Q: The target is a DUF6884 domain-containing protein from Capnocytophaga sp. oral taxon 336, possibly a single domain of it: MNCKMRTIVLISCASQKEDSKMEAEKIYKSTLFKKSLAYAKKLKPDAIYILSALHHLLPLDRVTAPYNLTLNTMSKKERTEWGKKVVEQLKQVANLEKDTFVVLAGENYLTPIQSHLKHLELPLKGMKIGERLQFLTNKTA

The starting design is a 67-residue minibinder: QDEEFAEFSREELEELREEFNEEYAEQIANMSEEERERPFRRYLRRIQRIAQGGANAQEEDAELFQN

This is the structural model for those sequences.
Amino acid sequence: MNCKMRTIVLISCASQKEDSKMEAEKIYKSTLFKKSLAYAKKLKPDAIYILSALHHLLPLDRVTAPYNLTLNTMSKKERTEWGKKVVEQLKQVANLEKDTFVVLAGENYLTPIQSHLKHLELPLKGMKIGERLQFLTNKTA
Amino acid sequence: QDEEFAEFSREELEELREEFNEEYAEQIANMSEEERERPFRRYLRRIQRIAQGGANAQEEDAELFQN
């Protein structure tokens, strides 16, 4: 494992997807997702991953078929099991003790993984959805 | 009508409705749920404009509730 400290951005997926398989970064229709991704790229991080309800930790360029699954309708137990799988995948691509994780995700996606991330930044914390959209739009102008 | 706002997930629409109800509680206090739908849809259109780099979220509150 590389001892270098990195900045990794995690963005939760959206429920609505395009109608055909394509790269993961292009398949989600949500304006909030698109704005979050644009902001993440402006941070020039070492990596960006999507937190996918179905695929767990999902690279931006992975070709993905549309799917209809969201953590928001899962039980707490199901979200916890989902989080364990995400953490296992993160251990393969990151240092959970030393790397900084910038998370652009709702509570249901954040809570199951939060305790495993030593250095966590939450730029959208406390913002209502309109405030998030305004913030992200201003930051990516 | 739901198709007009298809860019918002069900979760995002629920959050936006909660935010609308909190922000405009006094204006909607005497409205039924059905009556609140028209100003709520106008609120959603404002959010779409904000997302396109246009309007401020608090701009033109009066338009939400005009007939």

Where do they meet?

A: The binder's two helices and a loop face the target around Ser30 to Lys35 and Lys128 to Gln134. All structures and binding changes here are computed, with no measurement to confirm them. Each candidate is compared with the incumbent, the best design so far.

Q: Binder Glu7, in a loop, hydrogen-bonds to target Thr31. What does E7M do?

A: It is predicted to be neutral and is not kept. Met7 packs against Thr31 and hydrogen-bonds through its backbone, which may make the acid dispensable.

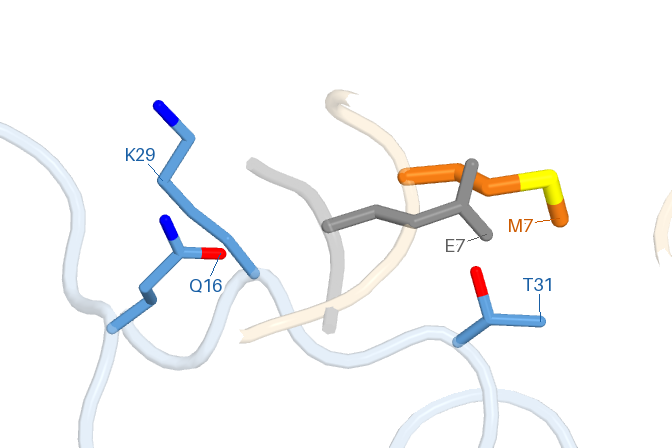
E7M beside target Gln16, Lys29 and Thr31, with the old side chain gray, the new orange and the target blue. In every panel, a dashed line is a polar contact in that particular model; the text counts only contacts that most of the models share.

Q: Glu12, in the binder's first helix, hydrogen-bonds to target Ser30 and rests against Ile129. How does E12R fare?

A: Predicted binding is greatly reduced, with no reliable placement of the binder. A positive charge probably suits a site lined with lysine and arginine poorly.

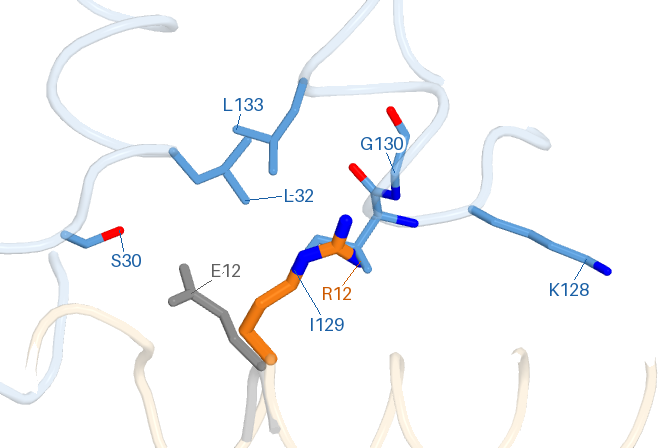
E12R overlaid on the earlier pose, with target Ser30, Leu32 and Ile129.

Q: Binder Ile50, in the second helix, packs against target Gln134. What about I50A?

A: Predicted binding is essentially unchanged, so the incumbent stays. Ala50 only grazes target Gln134, Thr137 and Asn138, while binder Glu11 loses its hydrogen bond to Thr70 and Glu15 its salt bridge to Arg132. The contacts don't explain this tolerance.

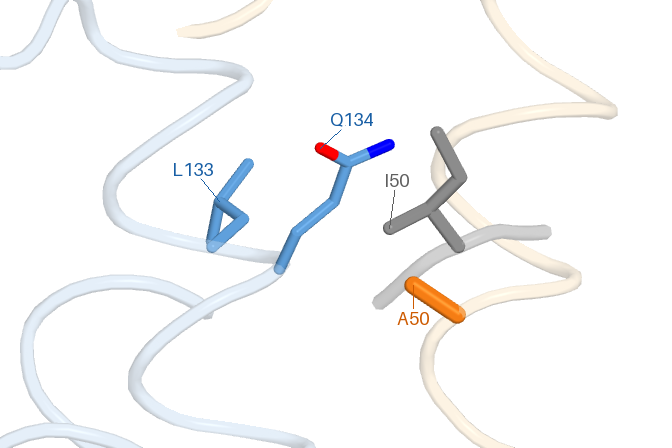
I50A with target Leu133 and Gln134.

Q: Binder loop residue Asn56 brushes target Gln134. What follows from N56T?

A: The substitution is predicted to be neutral and is dropped. Thr56 makes no lasting contact, and the bond from Glu11 to Thr70 again disappears, suggesting that neither interaction contributes much.

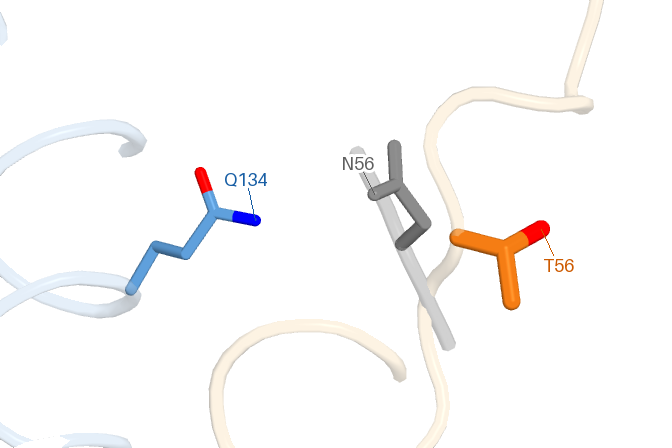
N56T with target Gln134.

Q: Glu11 itself, in the first helix, has that hydrogen bond to target Thr70. And E11K?

A: It is expected to reduce affinity, and the binder's position becomes uncertain. Since losing that bond is tolerated in other candidates, charge reversal is the likelier cause.

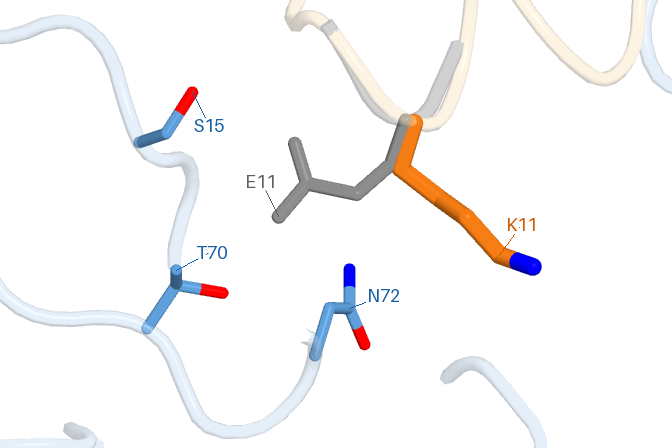
E11K overlaid on the earlier pose, with target Ser15, Thr70 and Asn72.

Q: Binder Ala51, in the second helix, hydrogen-bonds through its backbone to target Lys35. What happens with A51E?

A: It is predicted to be deleterious, leaving no dependable pose. Despite the nearby lysine, glutamate may be too large or polar beside target Leu133.

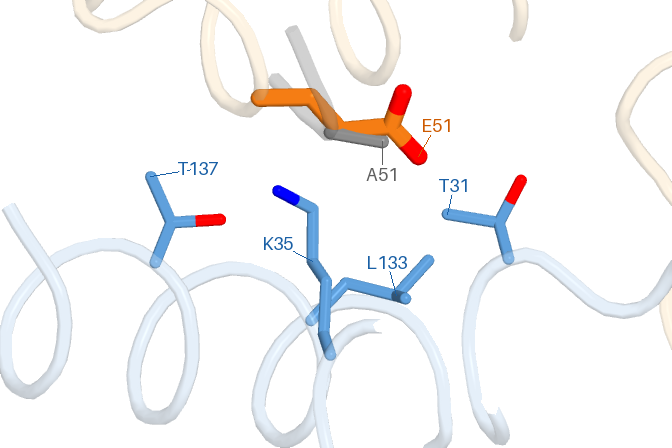
A51E with target Thr31, Lys35, Leu133 and Thr137.

Q: Back at binder Glu11, the partner of target Thr70, how does E11R do?

A: Predicted binding is sharply reduced, and the complex is poorly defined. As with lysine, a positive charge here seems unwelcome.

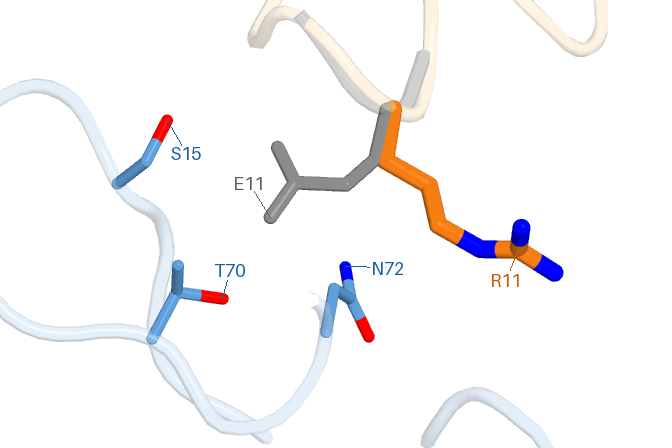
E11R overlaid on the earlier pose, with target Ser15, Thr70 and Asn72.

Q: Glu19, in the binder's first helix, lies against target Lys128 and Ile129 and hydrogen-bonds to the latter's backbone. What about E19A?

A: This is expected to reduce affinity, and no clear pose emerges. Alanine cannot make that hydrogen bond and is probably too short for the packing.

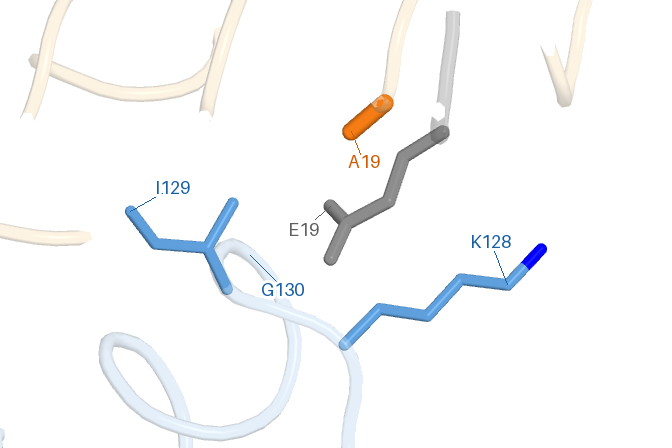
E19A with target Lys128, Ile129 and Gly130.

Q: E12D shortens the binder side chain that meets target Ser30 and Ile129. What is the effect?

A: It is predicted to be neutral and is not adopted. Asp12 keeps both the hydrogen bond and the packing, so the exact length seems unimportant.

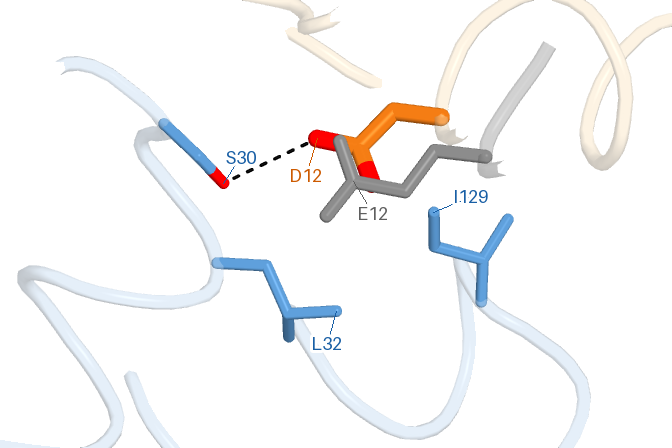
E12D with target Ser30, Leu32 and Ile129.

Q: And E12Q, which turns that same acid into an amide?

A: Predicted binding is reduced, with no settled placement. Glutamine has glutamate's shape and can still hydrogen-bond, so together with aspartate and arginine it points to a need for negative charge.

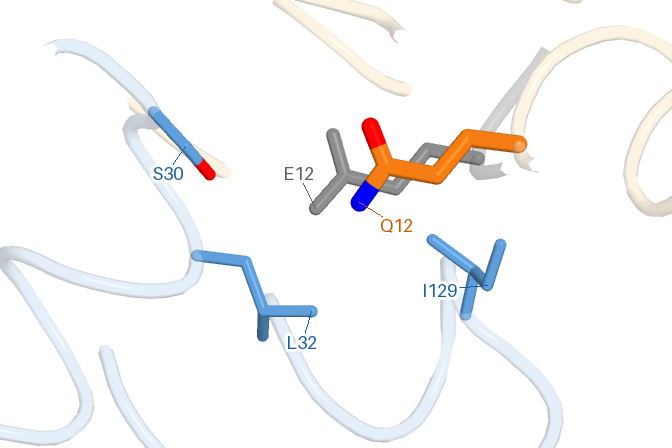
E12Q with target Ser30, Leu32 and Ile129.

Q: Binder Ile47, in the second helix, only skims target Gly130 and Leu133. What does I47M do?

A: It is expected to enhance affinity greatly and becomes the incumbent. Met47 packs against Gly130, and binder Ile50 now meets Leu133. Glycine leaves room that a flexible, unbranched side chain can plausibly fill.

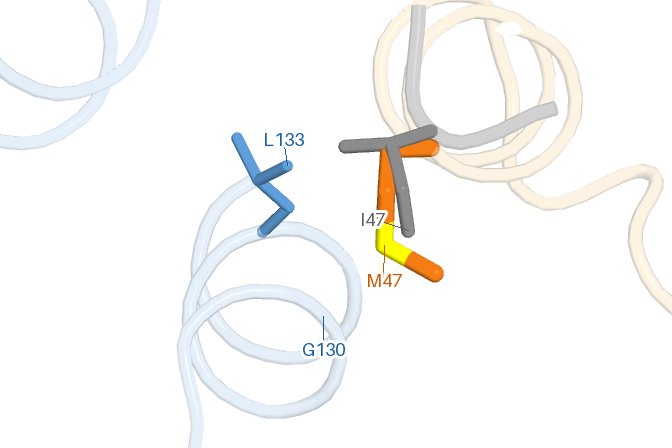
I47M with target Gly130 and Leu133.

Q: With Met47 in place, binder Glu19 still contacts target Lys128 and Ile129. How does E19Y fare?

A: It is predicted to be strongly deleterious, and the binder finds no convincing position. The ring probably cannot replace glutamate's hydrogen bond or its charge.

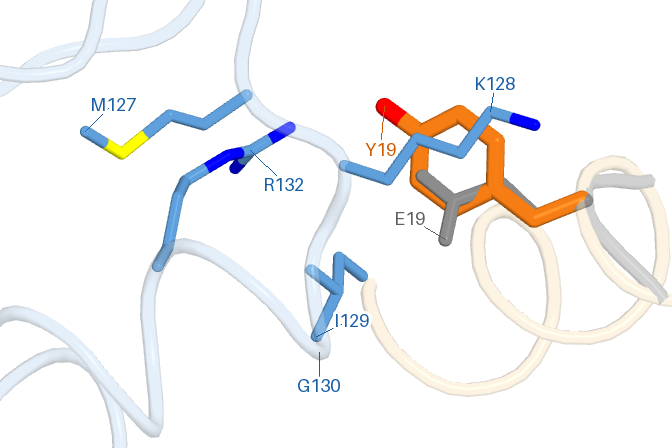
E19Y overlaid on the earlier pose, with target Lys128, Ile129 and Arg132.

Q: Binder Met47 sits against target Gly130. What about M47S?

A: Predicted binding is greatly reduced, without a trustworthy pose. Small, polar serine presumably leaves the space over Gly130 empty.

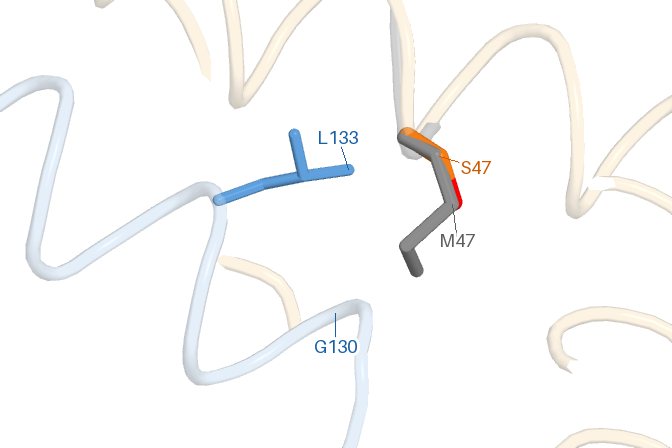
M47S with target Gly130 and Leu133.

Q: Leu16, in the binder's first helix, packs against target Ile129. What comes of L16F?

A: Predicted binding is improved, making this the incumbent. Phe16 still rests on Ile129, and binder Ala51 gains contact with Leu133. The broader ring may seat both helices better on this hydrophobic patch.

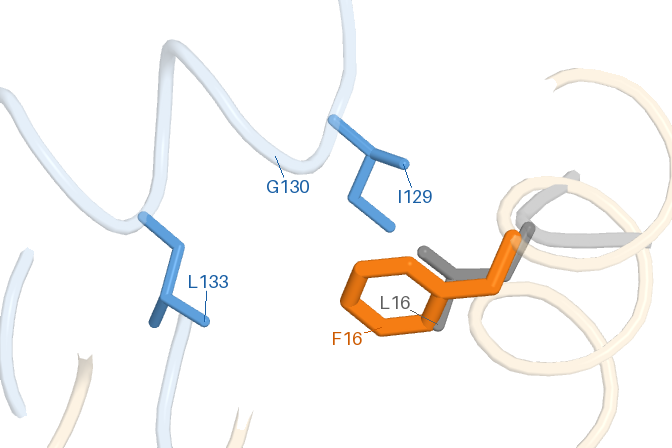
L16F with target Ile129, Gly130 and Leu133.

Q: What does E19Y do alongside Phe16, again replacing the binder glutamate that contacts target Lys128 and Ile129?

A: It is expected to reduce affinity. Tyr19 packs against both but lacks the bond to Ile129's backbone, a likely cost, and binder Glu12 loses touch with Ile129. New links from binder Glu11 to the Ser15 backbone and Glu23 to Lys128 apparently don't compensate.

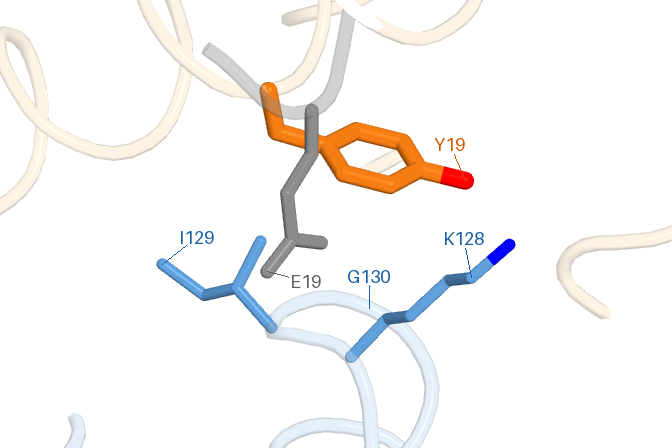
E19Y with target Lys128, Ile129 and Gly130.

Q: Suppose that same E19Y comes with A57L, at a binder loop alanine with no consistent target contact?

A: The pair is predicted to be beneficial, and both enter the incumbent. Leu57 packs against target Gly130, Glu131 and Gln134, and its backbone hydrogen-bonds to Gln134. Tyr19 touches only Lys128, while Glu11 again gains the Ser15 bond and Glu12 loses Ile129. Since E19Y alone is unfavorable on this background, the gain probably comes from leucine's added contacts, though A57L is not tried alone.

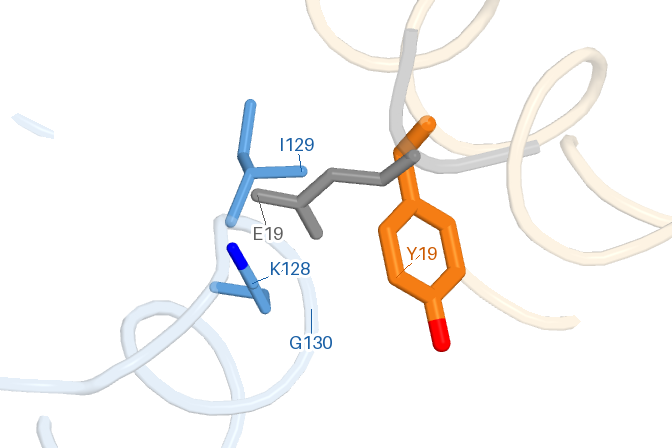
E19Y with target Lys128, Ile129 and Gly130.

Q: Binder Tyr43, in the second helix, has no regular contact with the target. What about Y43F?

A: Predicted binding is reduced. Phe43 also stays clear of the target, but the binder's N-terminal contacts shift: Glu7 engages Thr31 more, Phe8 leaves it, and Ser9 and Arg10 lose Gln16. The contacts don't show why removing the hydroxyl does this.

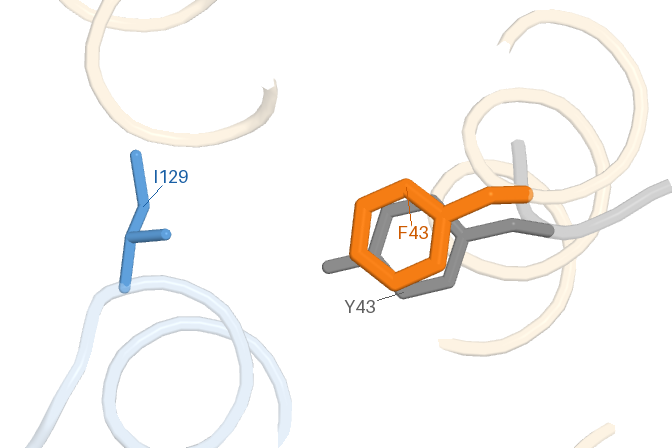
Y43F with target Ile129.

Q: In the incumbent, binder Met47 now only lightly touches target Gly130 and Leu133. How does M47W do?

A: It is predicted to be highly deleterious, with no credible pose. Tryptophan's rigid double ring is probably too bulky for this space.

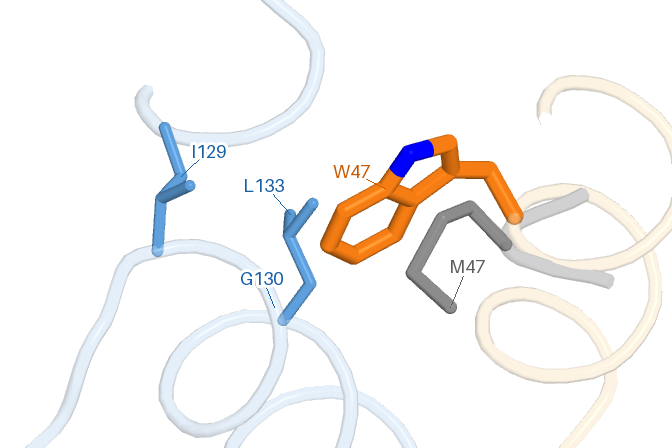
M47W with target Ile129, Gly130 and Leu133.

Q: Which design is best overall?

A: The one carrying L16F, E19Y, I47M and A57L. Its interface is modelled with confidence, and predicted binding is greatly improved over the start: QDEEFAEFSREELEEFREYFNEEYAEQIANMSEEERERPFRRYLRRMQRIAQGGANLQEEDAELFQN

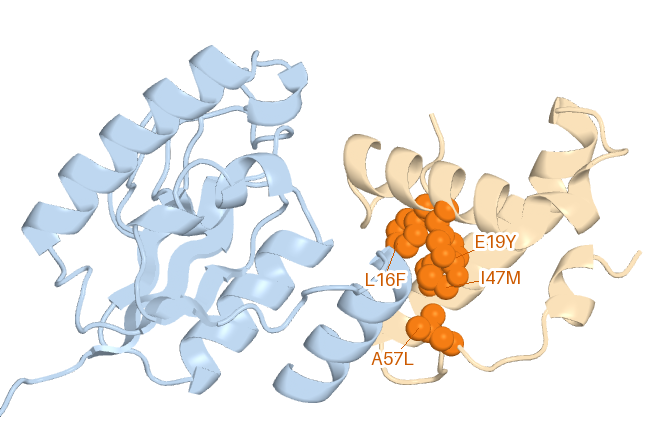
The final complex, with the target pale blue, the binder pale orange and the changed side chains as orange spheres.

Q: What does this target want from a binder?

A: The predictions favor hydrophobic cover for target Ile129, Gly130, Leu133 and Gln134: phenylalanine at binder position 16, flexible methionine at 47 and probably leucine at 57. Ala51 fits beside Leu133 while its backbone bonds to Lys35.

They also favor acids on the binder's first helix: Glu11 near target Ser15, and glutamate or aspartate at 12 by Ser30. Glu15 pairs with Arg132, though it is never varied. At 19, glutamate is preferred to alanine or tyrosine alone, and tyrosine is favorable only in combination with Leu57.

They argue against positive charge at 11 or 12, an amide at 12, serine or tryptophan at 47, glutamate at 51 and removing Tyr43's hydroxyl. Positions 7, 50 and 56 tolerate the substitutions tried.